The target is a DUF1428 family protein from Nitrososphaerota.

Target sequence: MAMNKSDATEMEKETGSQIQLIVGRVPKKNHDAALQIYKQSSDLFRKYGLLRSKLFQLNNTKTYDDMDLTNIANTVSASQDEEVWVELQYYRDRKHLDEVRAKCGDDENMGRLYKQSLDLLTPGSSFIFGEFDRLSV

Starting minibinder sequence: SDESSIDKLRRVLQQMGFMLMFLKQLLKEFLKKYGLDESKISPNASALFASGDPDKIIAYLIKDVKLSDDNLKKFADFLEKQMNS

Modelled complex:
């Protein structure tokens, strides 16, 4: 039985075909301040058309050596006094991502919030990010 | 450094990464600091800068903003300072 095209189109409309992944190392002491900056930043991105933003914190640093799996905390060199946060931003497509990014770049509040977020990260660290196309499956 | 102004600016733009989305604000700040004409900045500059193509950005700065070679070097120095602060 063929898949319902209406359901697939509705899912793409809600989550789009482009994501941006952002990973940060956040000192535990800065948890609440960083969360407040994220909330304000997320509101501005949404104002300019971001479809969805989801924020997650790494819940453990376990490895699965019998499965040849490492933990992302090791990959990003997070210390015990740091949290590892992951944000997923959803866009319709690459063009929409570029449009939102341009509008955010014109907003002085967004610039201020970005500088504030950098002050809350581990000194000398930076955001890790990637931009991904939805794969057809 | 013996780098050309264009080569230095290209290298700095390549290093900016995510900060490129704020390049229009940084350019306005630079023009104000050096008493240069801000009115040449196109409304469309943010989209160009967000695209991240250093050669297109540099061409725009030369042709449309009309930055001299000396001012291109000063802008590269300005951007480099912002990244280190």
């Amino acid at each position: 039985m063929a898949m319902n095209k209406s359901d697939a189109t509705e899912m793409e409309k809600e989550t789009g075909s482009q994501i941006q992944l952002i990973v940060g190392r956040v000192p535990k002491k800065n948890h609440d301040a960083a969360l407040q900056i994220y909330k304000q930043s997320s509101d501005l991105f949404r104002k300019y058309g971001l479809l969805r933003s989801k924020l997650f914190q790494l819940n453990n640093t376990k490895t699965y050596d019998d499965m040849d799996l490492t933990n992302i905390a090791n990959t990003v060199s997070a210390s015990q006094d740091e949290e590892v946060w992951v944000e997923l931003q959803y866009y319709r497509d690459r063009k929409h991502l570029d449009e939102v990014r341009a509008k955010c770049g014109d907003d002085e509040n967004m610039g201020r919030l970005y500088k504030q977020s950098l002050d809350l990260l581990t000194p000398g660290s930076s955001f890790i990010f990637g931009e991904f196309d939805r794969l057809s499956v | 450094s013996d780098e050309s102004s264009i080569d230095k600016l290209r290298r700095v733009l390549q290093q900016m990464g995510f900060m490129l989305m704020f390049l229009k604000q940084l350019l306005k700040e630079f023009l104000k600091k050096y008493g240069l004409d801000e009115s040449k900045i196109s409304p469309n500059a943010s989209a160009l800068f967000a695209s991240g193509d250093p050669d297109k950005i540099i061409a725009y700065l030369i042709k449309d903003v009309k930055l001299s070679d000396d001012n291109l070097k000063k802008f590269a120095d300005f951007l480099e300072k912002q990244m280190n602060s």

All structures and binding effects described here, however plausible, are computed rather than measured.

Problem 1. The first parent is the starting binder, which has no reliable predicted placement on the target. Is a variant with Met21→Gln in its helix 2 and Ala50→Glu in its helix 3 predicted to strengthen or weaken binding?

Solution. It is predicted to weaken it. The variant cannot be placed reliably either, so contacts offer no explanation.

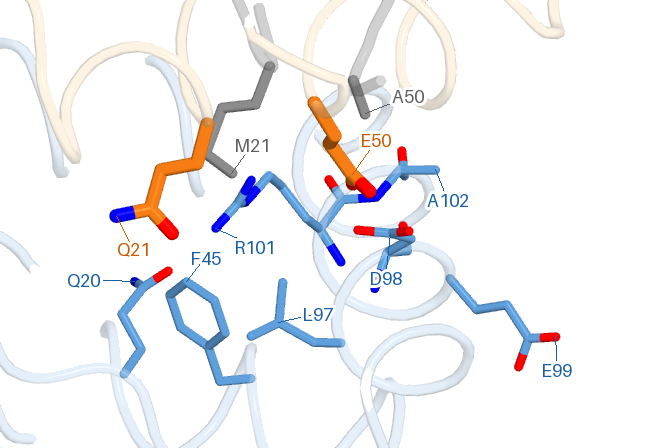
Ala50→Glu and Met21→Gln, with old side chains gray, new ones orange, and target residues, including Phe45, Asp98 and Arg101, blue. In every panel, a dashed line is a polar contact in that particular model; the description keeps to bonds found in a majority of the models.

Problem 2. Binder Phe22, in helix 2, has no dependable contacts in the parent. How would binding shift with Phe22→His?

Solution. It would be expected to weaken. The binder's placement remains uncertain, as does the cause.

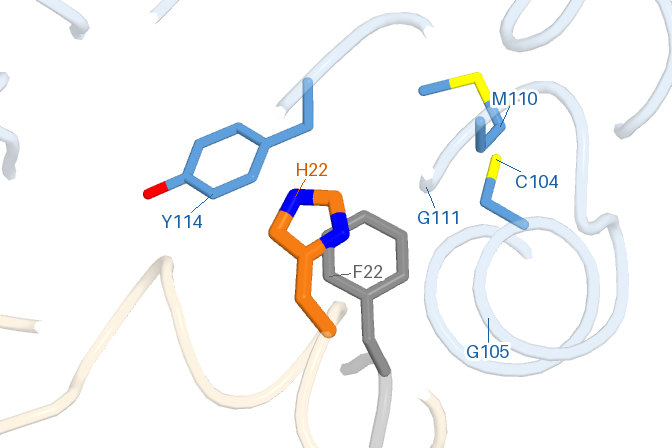
Phe22→His near target Met110, Gly111 and Tyr114.

Problem 3. Say what Ala50→Val, in helix 3 of the still unplaced binder, does to the interaction.

Solution. It greatly tightens the predicted interaction, and this variant becomes the parent. The binder now adopts a defined position, with Val50 against target Asp98, Arg101 and Ala102. Valine's two extra methyl groups probably fill space along this target helix that alanine leaves empty.

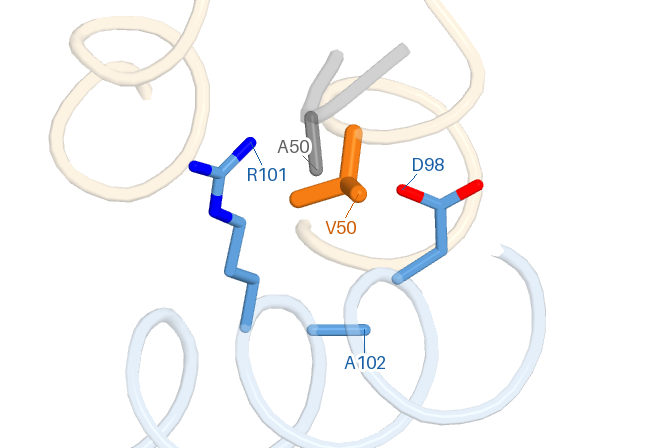
Ala50→Val with target Asp98, Arg101 and Ala102.

Problem 4. Asn44, in a binder loop, grazes target Asp106. Is Asn44→His predicted to strengthen or weaken binding?

Solution. Neither; predicted binding stays about the same, and the parent is kept. Histidine makes the same glancing contact, suggesting that this side chain contributes little.

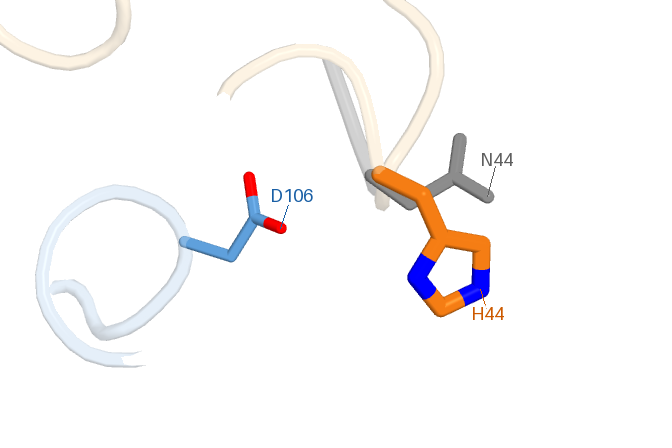
Asn44→His beside target Asp106.

Problem 5. Binder Val50 rests on target Asp98, Arg101 and Ala102, while Gln82, in binder helix 5, has no lasting target contact. How would binding shift with Val50→Glu and Gln82→Gly?

Solution. It would be expected to weaken sharply. The binder loses its defined placement. Glutamate may be repelled by target Asp98, and glycine may destabilize helix 5, but this step cannot separate the two.

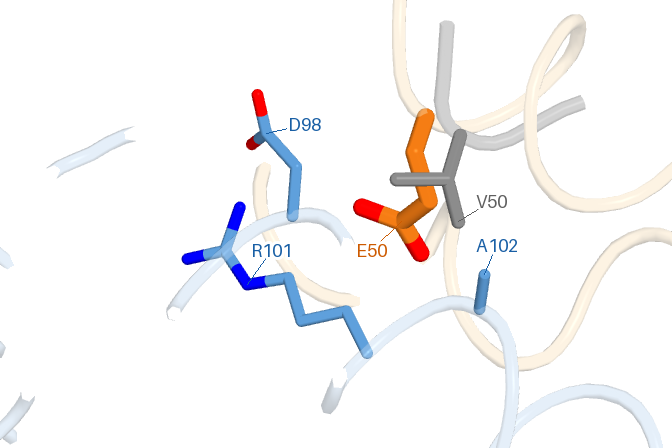
Val50→Glu with target Asp98, Arg101 and Ala102.

Problem 6. Lys24, in binder helix 2, lies against target Asp106 and forms a salt bridge with it. Say what Lys24→Glu does to the interaction.

Solution. It severely loosens the modelled interaction, leaving no reliable bound arrangement. Reversing the charge probably turns attraction to Asp106 into repulsion.

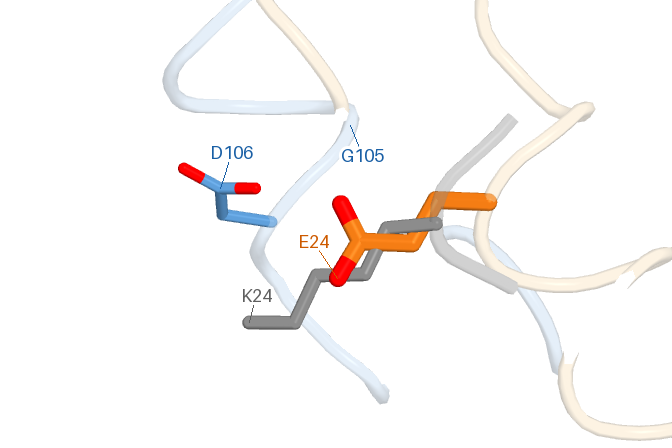
Lys24→Glu near target Gly105 and Asp106.

Problem 7. Ala47, in binder helix 3, lightly brushes target Ala102 and Asp106. Is Ala47→Trp predicted to strengthen or weaken binding?

Solution. It is predicted to weaken it, although tryptophan lies against target Glu99 and Ala102. Added contact need not help: the bulky ring may disturb how helix 3 sits.

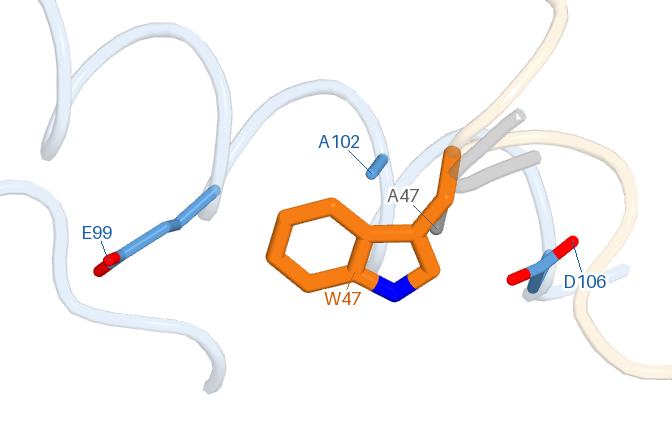
Ala47→Trp with target Glu99, Ala102 and Asp106.

Problem 8. Phe18, in binder helix 2, leans on Phe129 in a target strand, and Pro43, in a binder loop, skims target Asp106. How would binding shift with Phe18→Val and Pro43→Val?

Solution. Predicted binding would weaken. Val18 keeps target Phe129 and adds Arg101, while Val43 still skims Asp106, so the contacts do not explain the decline.

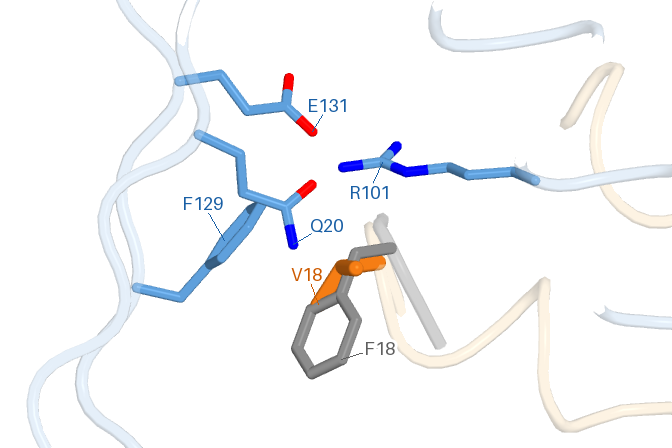
Phe18→Val near target Arg101 and Phe129.

Problem 9. In binder helix 2, Phe18 contacts target Phe129 and Lys28 forms a salt bridge with target Glu108. Say what Phe18→Ile with Lys28→Tyr does to the interaction.

Solution. The pair loosens the predicted interaction. Ile18 meets target Arg101 and Phe129, but Tyr28 finds no stable partner. The lost salt bridge is a plausible cause, though neither change is tested alone.

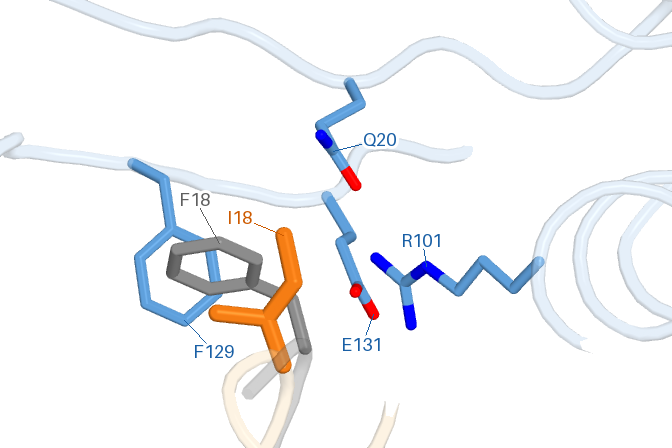
Phe18→Ile near target Arg101 and Phe129.

Problem 10. Ser46, in binder helix 3, nestles against target Ala102, Gly105 and Asp106. It hydrogen-bonds to the backbone of the latter two and to the Asp106 side chain, and its own backbone also bonds to Asp106. How would binding shift with Ser46→Gly?

Solution. It would be expected to weaken greatly, with no dependable placement left. Glycine lacks the hydroxyl and makes helices more flexible, which probably dismantles this network.

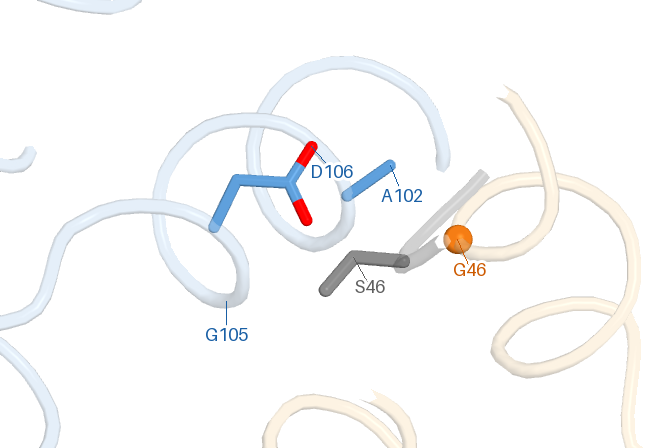
Ser46→Gly with target Ala102, Gly105 and Asp106.

Problem 11. Binder Phe18 sits against target Phe129. Say what Phe18→Pro does to the interaction.

Solution. It tightens the predicted interaction, and Pro18 joins Val50 in the parent. Proline still contacts Phe129, so no new partner accounts for the gain. Its rigid ring may favor a backbone shape that suits this site.

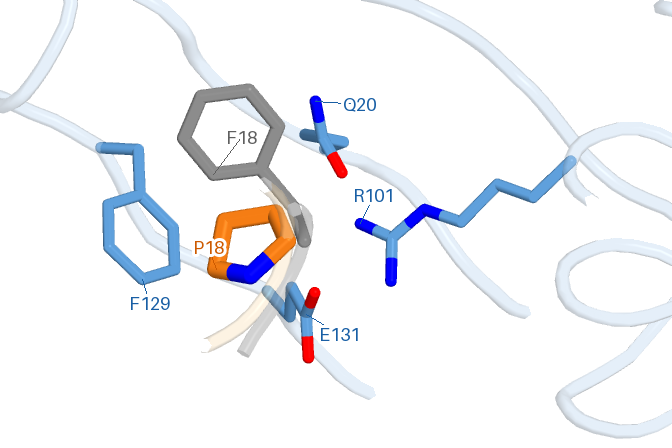
Phe18→Pro near target Arg101 and Phe129.

Problem 12. Binder Pro18 touches target Phe129, and binder Lys28 pairs with target Glu108. Is a variant with Pro18→Leu and Lys28→Arg predicted to strengthen or weaken binding?

Solution. It is predicted to weaken it greatly. Both contacts survive, but binder Val50 loses touch with target Asp98. The binder may have shifted, and either change could be responsible.

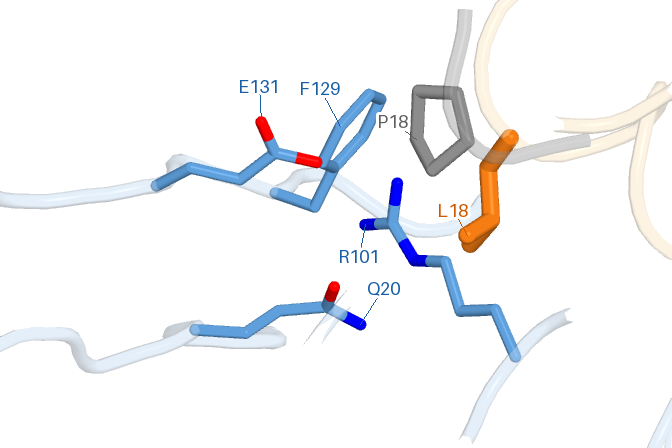
Pro18→Leu near target Arg101 and Phe129.

Problem 13. Leu26, in binder helix 2, just reaches target Lys115. How would binding shift with Leu26→Trp?

Solution. Modelled binding would weaken. Trp26 only grazes target Tyr114. Binder Met21 trades target Met110 for Cys104, and binder Phe22 gains target Gly111, while binder Lys24 and Gln25 lose their packing against target Asp106 and Gly111, respectively. The large ring seems to nudge helix 2 into a poorer fit.

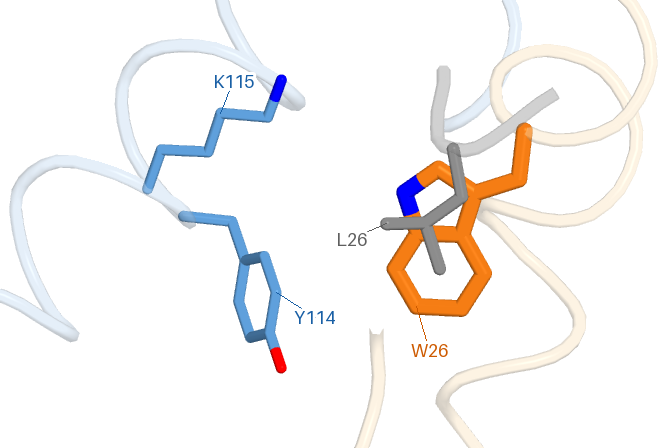
Leu26→Trp with target Tyr114 and Lys115.

Problem 14. In binder helix 2, Lys24 and Glu29 form salt bridges with target Asp106 and Lys115, respectively. Say what Lys24→Arg with Glu29→Tyr does to the interaction.

Solution. Together they loosen the computed interaction. Arg24 preserves its bridge, whereas Tyr29 merely brushes Lys115. Losing that charge pair may be the cost, although arginine could also contribute.

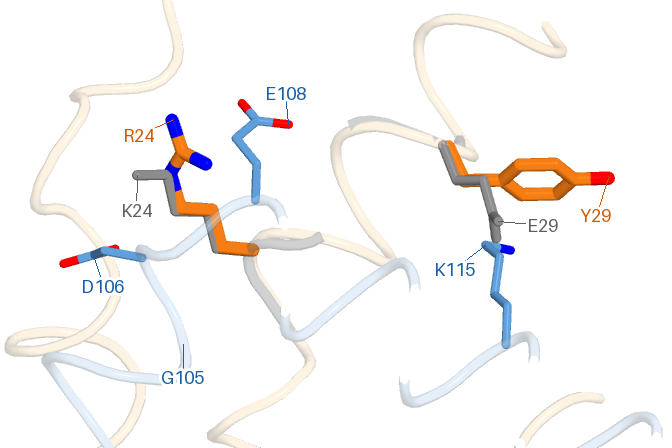
Lys24→Arg and Glu29→Tyr near target Asp106, Glu108 and Lys115.

Problem 15. Lys8, in binder helix 1, makes no persistent contact with the target. Is Lys8→Leu predicted to strengthen or weaken binding?

Solution. Neither; predicted binding is about the same, and the parent stays. Leucine also sits clear of the target, which probably explains why it matters little.

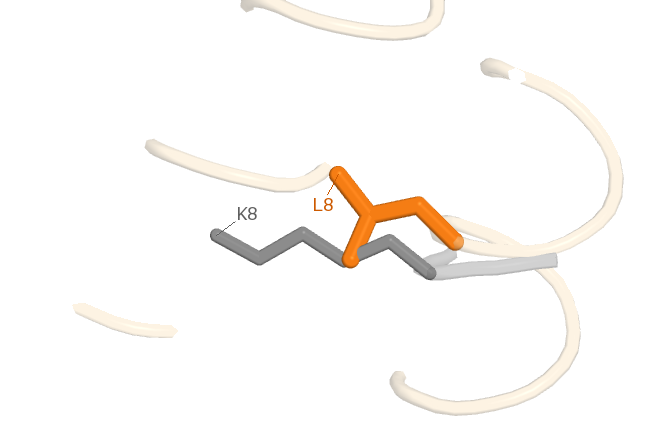
Lys8→Leu, with no target residue close enough to show.

Problem 16. Gln25, in binder helix 2, hydrogen-bonds to the backbone of target Gly105 and rests on Gly111, while binder Ala47 skims target Ala102. How would binding shift with Gln25→Phe and Ala47→Lys?

Solution. It would be expected to strengthen, and both changes are kept. Phe25 gives up the hydrogen bond but spreads across target Gly111, Tyr114 and Lys115. Lys47 lightly touches target Ala102 and Asp106. Broader aromatic packing may help, as may positive charge near Asp106, but their shares are unknown.

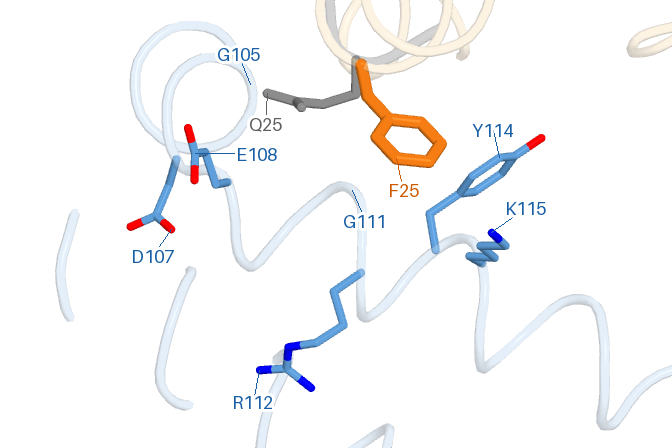
Gln25→Phe with target Gly105, Gly111, Tyr114 and Lys115.

The best design carries Phe18→Pro, Gln25→Phe, Ala47→Lys and Ala50→Val. It has a confidently modelled interface and is predicted to bind far better than the start.

Final sequence: SDESSIDKLRRVLQQMGPMLMFLKFLLKEFLKKYGLDESKISPNASKLFVSGDPDKIIAYLIKDVKLSDDNLKKFADFLEKQMNS

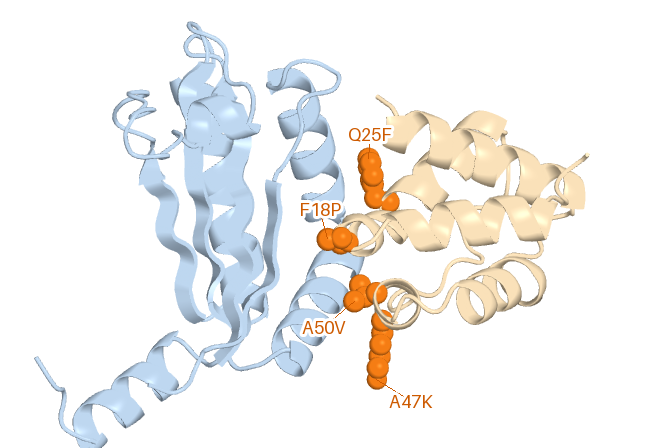
The final complex, with the target pale blue, the binder pale orange, and side chains that differ from the start as orange spheres.

The predictions favor a binder that combines nonpolar packing with polar anchors. On binder helix 2, they favor proline at 18 against target Phe129, followed by hydrophobic side chains. Met19 meets target Tyr114, Met21 meets target Phe45, Arg101 and Met110, and Phe22 and Phe25 together cover target Met110, Gly111, Tyr114 and Lys115. Positive side chains at binder positions 24 and 28 complement target Asp106 and Glu108.

On binder helix 3, the predictions favor serine at 46, hydrogen-bonded to target Gly105 and Asp106, with the backbone of binder Ala45 also holding Asp106. Compact, nonpolar valine at 50 suits target Asp98, Arg101 and Ala102. The clearest things to avoid in the binder are negative charge at 24, glycine at 46, and tryptophan at 26 or 47. Glutamate at 50 and tyrosine at 28 or 29 also look unfavorable, though each appears only alongside another change.